The antibody Fv covers a surface of the Bacillota antibiotic biosynthesis monooxygenase where a helical stretch lies beside several strands. Leucine, isoleucine and valine side chains make part of this surface hydrophobic, while a cluster of acidic residues and a few lysines add charge.

Target sequence: MIKVVAKAKLKPGIAVEDYLVQARELVAETRKEEGCITYALHQDINDPSVVTMLEEWVDEEALNRHGQAEHVKRIVPGLKELRESSEINIYKEVE

Starting Fv: VH: QVQLVQSGAEVKKPGASVKVSCKASGYDLEFYIMNWMRQAPGQGLEWMGWIWDLYELRKYADKFQGRVTFTLDTSISTAYMELSRLRSDDTAVYYCARADQKGDVYRLYWGQGTLVTVSS VL: DVVMTQSPLSLPVTLGQPASISCRSSQSVVNSDGNTNLHWYLQKPGQSPQLLIYKVSNRFSGVPDRFSGSGSGTDFTLKISRVEAEDVGVYYCMQSYDFTITFGQGTKLEIK

Predicted starting complex, target first:
Amino acid sequence: MIKVVAKAKLKPGIAVEDYLVQARELVAETRKEEGCITYALHQDINDPSVVTMLEEWVDEEALNRHGQAEHVKRIVPGLKELRESSEINIYKEVE
Amino acid sequence: QVQLVQSGAEVKKPGASVKVSCKASGYDLEFYIMNWMRQAPGQGLEWMGWIWDLYELRKYADKFQGRVTFTLDTSISTAYMELSRLRSDDTAVYYCARADQKGDVYRLYWGQGTLVTVSS
Amino acid sequence: DVVMTQSPLSLPVTLGQPASISCRSSQSVVNSDGNTNLHWYLQKPGQSPQLLIYKVSNRFSGVPDRFSGSGSGTDFTLKISRVEAEDVGVYYCMQSYDFTITFGQGTKLEIK
């Protein structure tokens, strides 16, 4: 199992809803993918301009396939344009 | 089919740096894991690491940490590997190798290789 | 760090005879879906490496059926039932587990 924490800070002046509309479509399509366990968008309770995707994937191959999915290639570039910064980390469980 | 075309052979002196390019025709490299490998003359294949621009991540094999940098120029679909503080034992053929479009990390599309010779 | 250990490193073979190459991983390379991330590549002289066998025993498209892979746990084997002149090159086992790639040392197959 692979976990991903994809944290983003939106640009000043961006309406958070402009980001959320596109991100919800990404969530809906990603949840259909084989090997997607969890794919859920979250907002920081102290900073509304900080949004984080919390993801779980069965394995590395599932995450690699996700990176090349049609909906990722279509939607993610537009999301990136709205971000001031991001920190994305991929984790494996420590036993 | 994916075509990866690498820059030409280079001759460098010890202590210099080299930057090898890897251009993909007709493909958006930012969504794919791009691996870099090398092979010294008469030696086996050695993994150097990868870049995955979608996640803004790079992973470097421990041996190369601190000497190698992977970058990507999406505007020209070109990946780069820069190796600094070259030594004679860095003489090798350097390959880029991209994961396939179905996410099979074991199926790699290889560039033709770039010979880097480090000599006094 | 997964270490892949091949033997033999040099394999002179008479044309038409079988060949066998062993590979051992230092740890399990099994995904949560039960697939084993152990593969075999062939690098022919002057060429880039080519995939032969993926996930232990699956022949890649266009690979002759004289090539077979087997193994379990951490021990794996590539077999060539009858070596042909075109089989000359260096054979690598490769693991692709945990966002890393590790190659074995390589086995140079030559016709003697």

All structures and binding effects described here are model predictions, and experiments might show something different. Residues are numbered sequentially along each chain, not by an antibody scheme. Each round is compared with the working design, the best variant up to that point.

Round 1 makes the light-chain substitution S32T in CDR-L1, where serine hydrogen bonds to the backbone of target Val58. It is predicted to be tolerated, with no gain, and is not kept. Threonine retains that bond and adds one to the backbone of target Met1, so either small hydroxyl side chain seems to serve.

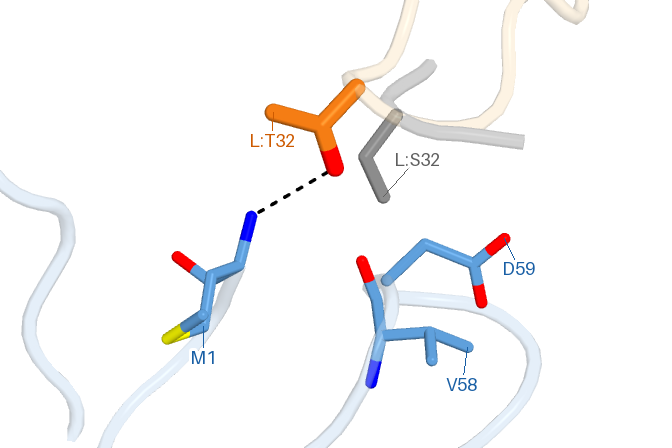
Light-chain S32T beside target Met1, Val58 and Asp59, with the old side chain gray, the new one orange and target residues blue. Dashes in these pictures mark polar contacts in a single prediction; the discussion ignores those that don't recur across predictions.

Round 2 pairs light-chain S32T with heavy-chain W52L in CDR-H2, where tryptophan rests against target Leu63, Asn64 and Ile90. The modelled interaction gets far weaker, and the pair is dropped. Light-chain Thr32 still bonds to target Val58, but heavy-chain Leu52 makes no lasting contact. Since S32T alone is neutral, the likely cause is that leucine cannot span the surface the broad indole ring covers.

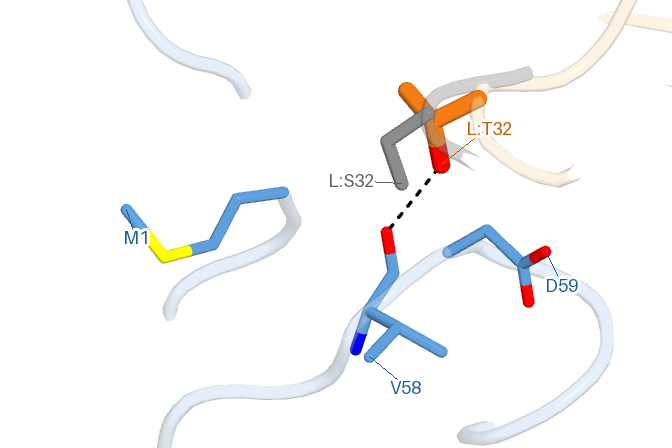
Light-chain S32T, one substitution of the pair, with target Met1, Val58 and Asp59.

Round 3 tries light-chain N31Y, replacing a CDR-L1 asparagine that lies against target Asp59. The variant is expected to bind about equally well, so asparagine stays. Tyrosine touches target Asp59 and Glu60 and hydrogen bonds to the latter, but these extra contacts bring no evident benefit.

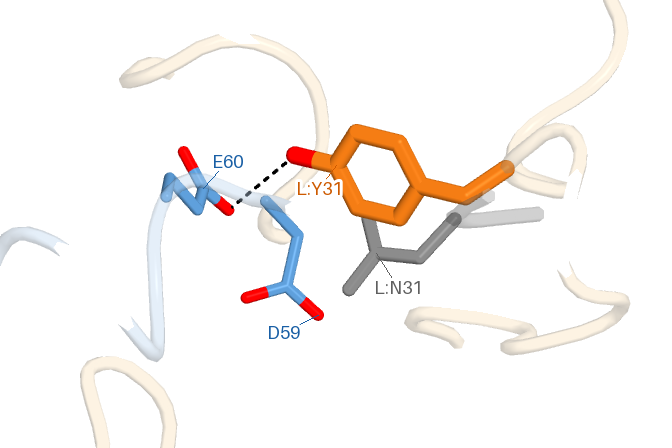
Light-chain N31Y with target Asp59 and Glu60.

In round 4, heavy-chain K102S removes a CDR-H3 lysine that only grazes target Arg65 and Gln68. The modelled interaction is essentially unchanged, and the substitution is set aside. Serine is just as peripheral, suggesting that neither the length nor the charge of lysine matters much here.

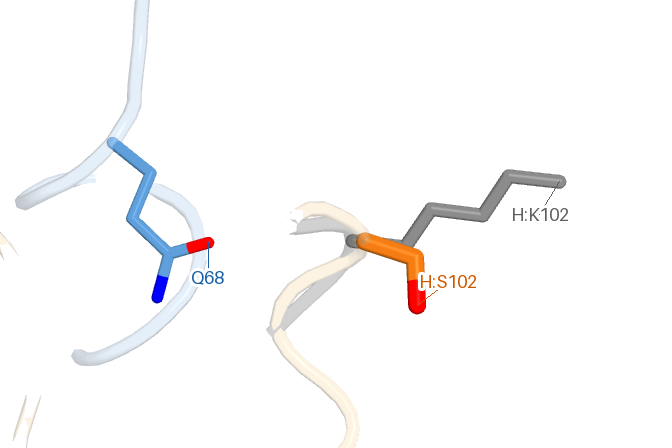
Heavy-chain K102S near target Gln68.

Round 5 changes the same lysine and its neighbor, a glutamine in marginal contact with target Gln68, through heavy-chain Q101Y/K102P. This is predicted to be damaging and is not kept. Tyrosine settles against target Asn64, which proline only brushes, while heavy-chain Trp52 loses target Leu63 and Asn64. The bulky ring or the rigid proline may disturb the neighboring packing, but their effects cannot be separated.

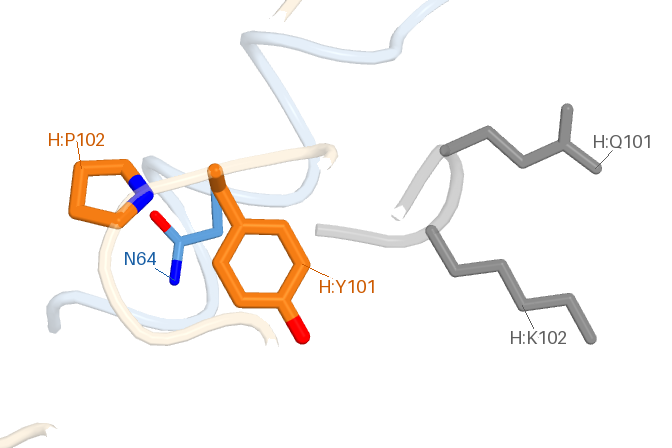
Heavy-chain Q101Y/K102P with target Asn64, the old binder overlaid on the new pose.

Round 6 makes light-chain D33G in CDR-L1, where the aspartate sits close to target Asp59. The modelled interaction gets stronger, and this variant becomes the working design. Glycine hardly touches target Val58 and Asp59, while light-chain Asn31 gains contact with target Glu60 and light-chain Asp98 no longer crowds that acid. Relief of repulsion between negative charges is the likely reason, although glycine's flexibility may also help.

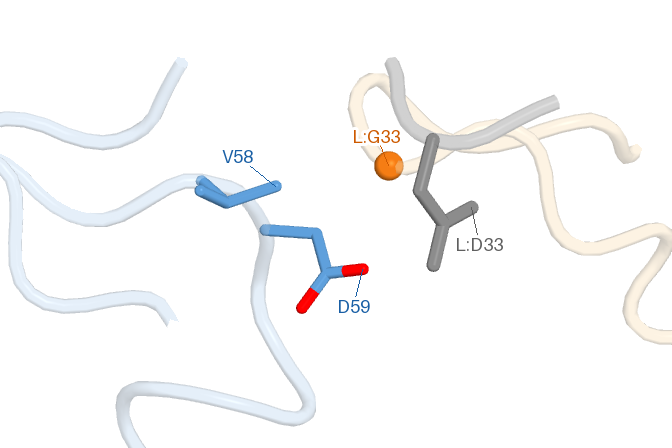
Light-chain D33G with target Val58 and Asp59.

Round 7 introduces light-chain N37V/Y97L. The CDR-L1 asparagine lightly touches target Glu60 and Glu61, and the CDR-L3 tyrosine just reaches Glu60. The result is expected to be a stronger binder, so both substitutions join D33G in the working design. The new side chains remain peripheral, but heavy-chain Gln101 now lies against target Glu61 and Asn64 and hydrogen bonds to Glu61, while heavy-chain Val105 leaves Asn64. The pair may act indirectly by repositioning CDR-H3, and neither can be credited alone.

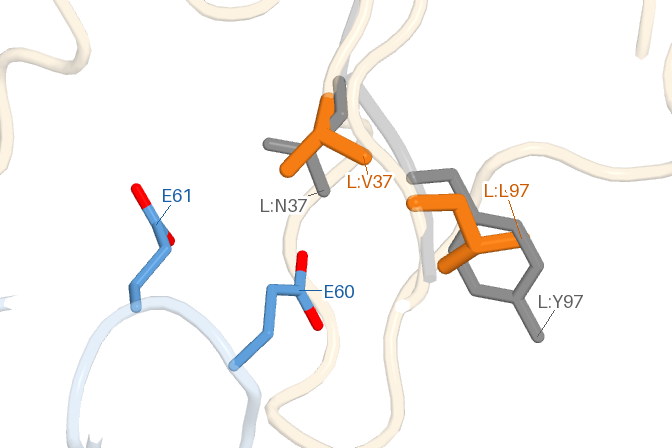
Light-chain N37V/Y97L with target Glu60 and Glu61.

Round 8 tests light-chain N31G, at an asparagine that now contacts and hydrogen bonds to target Asp59 and Glu60. A weaker binder is expected, and asparagine is retained. Glycine has no stable contact, and target Glu61 loses its hydrogen bonds to heavy-chain Gln101 and light-chain Asn35. Given the earlier tolerance of tyrosine, this position appears to need a side chain that can reach the acidic cluster.

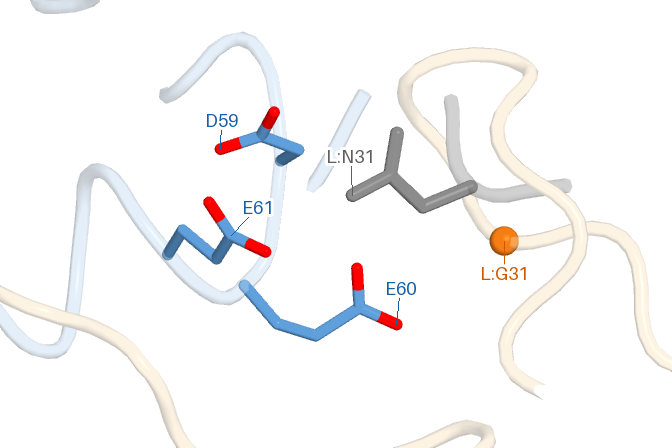
Light-chain N31G with target Asp59, Glu60 and Glu61.

Round 9 makes light-chain G33I/D98L. The glycine skims target Val58 and Asp59, while the CDR-L3 aspartate forms a salt bridge with target Lys92 and is again near target Glu60. The pair is predicted to be tolerated but is not adopted. Isoleucine lies against target Val58 and Asp59, and leucine gives up Lys92 while making a backbone hydrogen bond to Glu60. Losing an attraction and a repulsion together may balance out, and light-chain position 33 does not seem to require glycine.

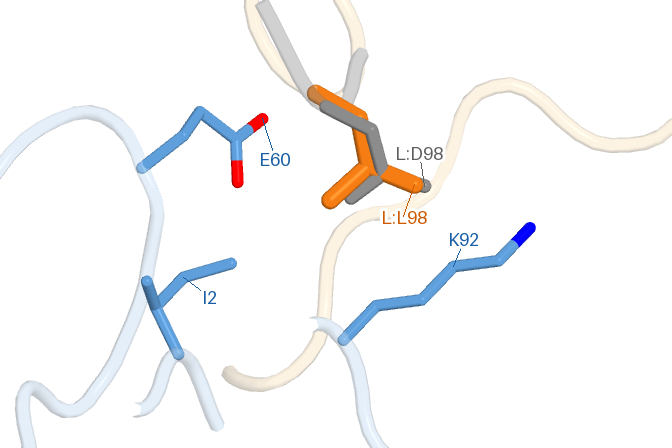
Light-chain D98L with target Ile2, Glu60 and Lys92.

In round 10, heavy-chain Y55F takes the hydroxyl off a CDR-H2 ring that sits against target Leu63 and Ile88. The modelled interaction holds steady, and tyrosine stays. Phenylalanine keeps both contacts and also reaches target Ile90, which suggests that the ring does the work on this hydrophobic patch.

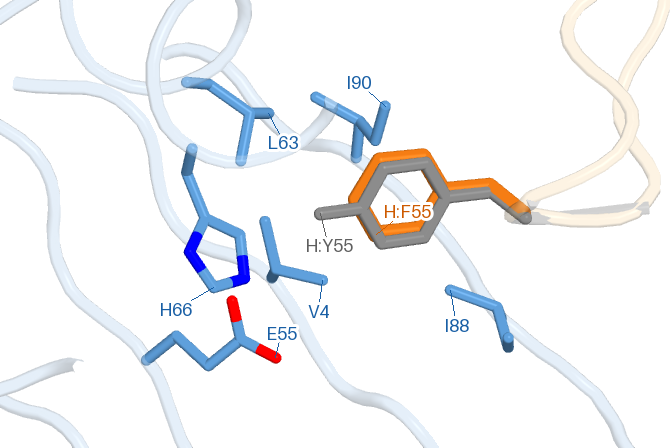
Heavy-chain Y55F among target Val4, Glu55, Leu63, His66, Ile88 and Ile90.

Round 11 tries light-chain V37T/K55A. The valine borders target Glu60 and Glu61, and the CDR-L2 lysine forms a salt bridge with Glu61. Predicted binding is about the same, leaving the working design unchanged. Threonine stays marginal and alanine loses contact, while light-chain Asn35 gains a hydrogen bond to target Asp59. That bond may compensate, or the salt bridge may be worth little, as is common near solvent.

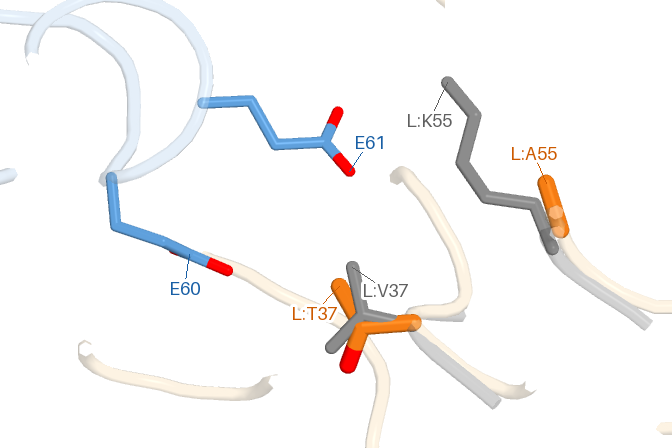
Light-chain V37T/K55A with target Glu60 and Glu61.

Round 12 makes heavy-chain D53E/Y106F. The CDR-H2 aspartate holds target Lys80 through a salt bridge and a backbone hydrogen bond, and the CDR-H3 tyrosine grazes target Asn64. Together the substitutions are predicted to be tolerated, and neither is kept. Glutamate preserves only the backbone bond, and phenylalanine brushes target Glu61 and Asn64. Heavy-chain Glu30 takes over the salt bridge, which may explain the even result.

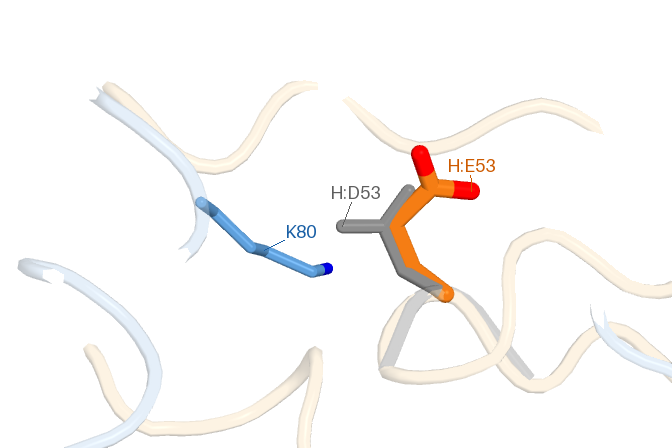
Heavy-chain D53E with target Lys80.

Round 13 turns to CDR-H1 with heavy-chain Y32L, where tyrosine lies against target Gln68 and Lys73 and hydrogen bonds to the lysine. The modelled interaction gets weaker, so tyrosine remains. Leucine keeps target Gln68 but loses Lys73, probably because it has neither the reach nor the hydroxyl to engage it.

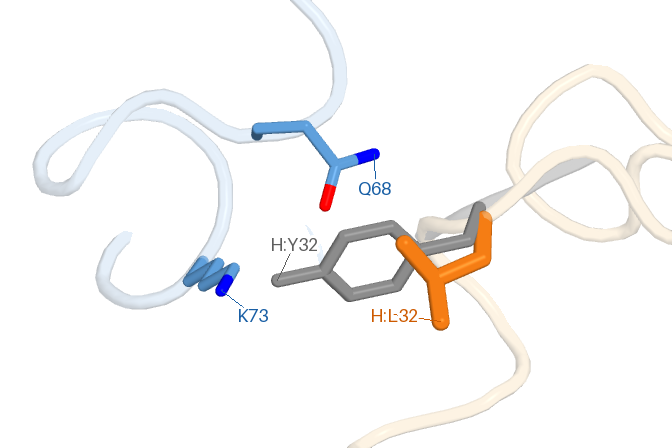
Heavy-chain Y32L with target Gln68 and Lys73.

In round 14, light-chain S96N replaces a CDR-L3 serine that scarcely meets target Glu60. The variant is expected to be neither a stronger nor a weaker binder and is set aside. Asparagine makes no persistent contact. Nearby hydrogen bonds to the target's acidic cluster are both lost and gained, apparently with little net effect.

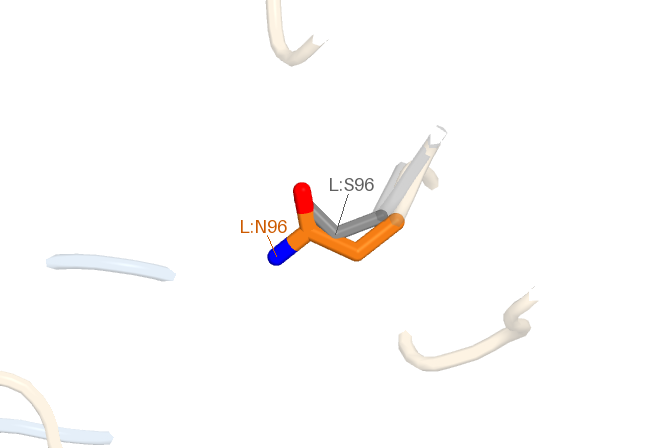
Light-chain S96N, with no target residue close enough to be drawn.

Round 15 combines heavy-chain Y55S with light-chain S32N. The tyrosine covers target Leu63 and Ile88, and the serine now bonds to the backbone of target Met1 and Val58. The combination is predicted to be damaging and is dropped. Heavy-chain Ser55 only skims target Ile88 and Ile90, while light-chain Asn32 keeps the Val58 bond and rests against Met1. Loss of the ring is a plausible cause, consistent with the tolerance of phenylalanine, though S32N may contribute.

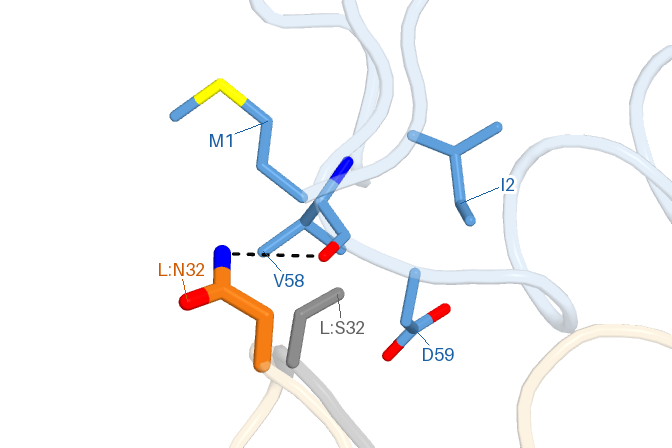
Light-chain S32N with target Met1, Ile2, Val58 and Asp59.

Round 16 tests heavy-chain Y106F alone, at the tyrosine bordering target Asn64. The modelled interaction stays level, and the working design stands. Phenylalanine makes only glancing contact with target Glu61 and Asn64, so the hydroxyl appears dispensable.

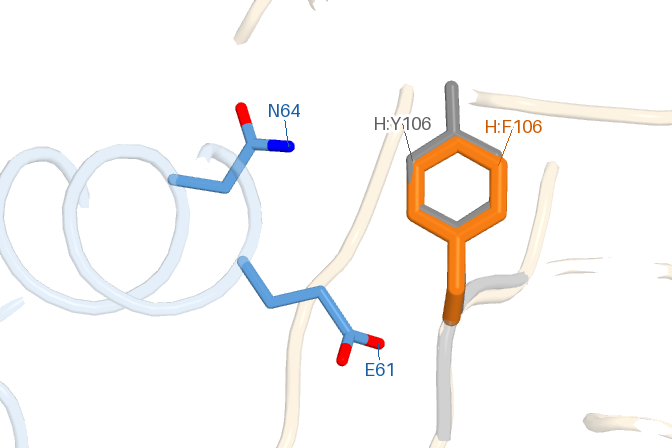
Heavy-chain Y106F with target Glu61 and Asn64.

Round 17 makes heavy-chain Y32L/L57Y, changing the tyrosine on target Gln68 and Lys73 and a CDR-H2 leucine on target Ile90. This variant is expected to be a weaker binder and is not kept. The new tyrosine spreads across target Ile88, Asn89 and Ile90, but the new leucine hardly reaches Gln68, and heavy-chain Gln101 loses target Glu61 and Asn64. Y32L, already unfavorable alone, could account for the decline, and the separate effect of L57Y is unknown.

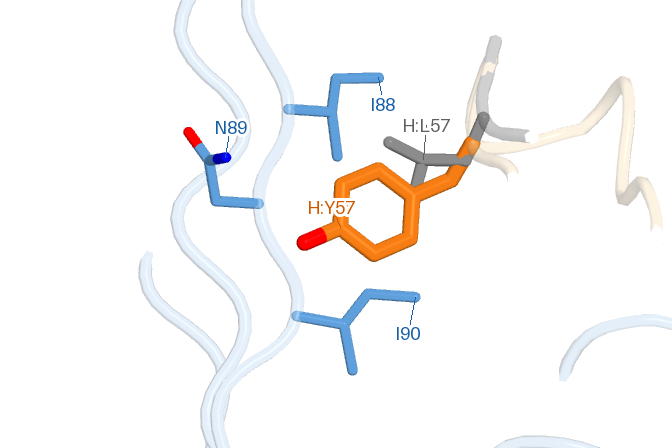
Heavy-chain L57Y with target Ile88, Asn89 and Ile90.

The best design overall is the working design from round 7, which carries light-chain D33G/N37V/Y97L. It is expected to be a far stronger binder than the starting Fv, and its interface is predicted with confidence.

Final Fv: VH: QVQLVQSGAEVKKPGASVKVSCKASGYDLEFYIMNWMRQAPGQGLEWMGWIWDLYELRKYADKFQGRVTFTLDTSISTAYMELSRLRSDDTAVYYCARADQKGDVYRLYWGQGTLVTVSS VL: DVVMTQSPLSLPVTLGQPASISCRSSQSVVNSGGNTVLHWYLQKPGQSPQLLIYKVSNRFSGVPDRFSGSGSGTDFTLKISRVEAEDVGVYYCMQSLDFTITFGQGTKLEIK

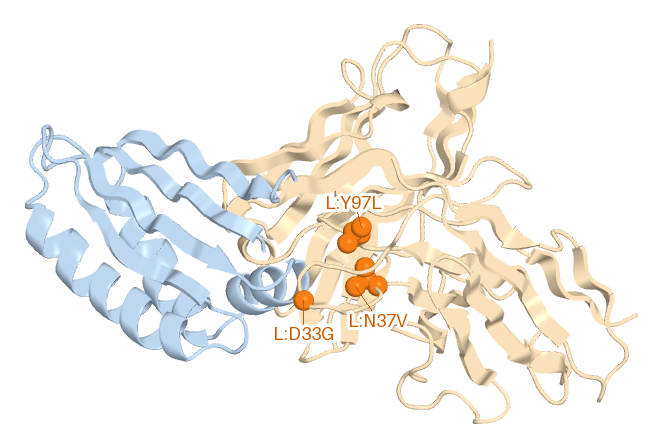
The whole final complex, with the target pale blue, the binder pale orange and light-chain D33G/N37V/Y97L as orange spheres.

The predictions favor aromatic heavy-chain residues across the target's helical face and adjoining strands. Heavy-chain Trp52, on target Leu63, Asn64 and Ile90, appears the most important of those tested. Heavy-chain position 32 favors a tyrosine that reaches target Lys73, and heavy-chain position 55 accepts tyrosine or phenylalanine against target Leu63 and Ile88. Every variant that removes one of these rings is predicted to bind more weakly, as is heavy-chain Q101Y/K102P.

Facing target Asp59, Glu60 and Glu61, the predictions favor an uncharged residue at light-chain position 33, a side chain able to hydrogen bond at light-chain position 31, and light-chain Val37 with Leu97, a pair that seems to help heavy-chain Gln101 engage. Serine or threonine suits light-chain position 32, against the target backbone. The light-chain salt bridges to target Glu61 and Lys92 look replaceable in the combinations tried. The features to avoid on this side are an acid at light-chain position 33 and a missing side chain at light-chain position 31.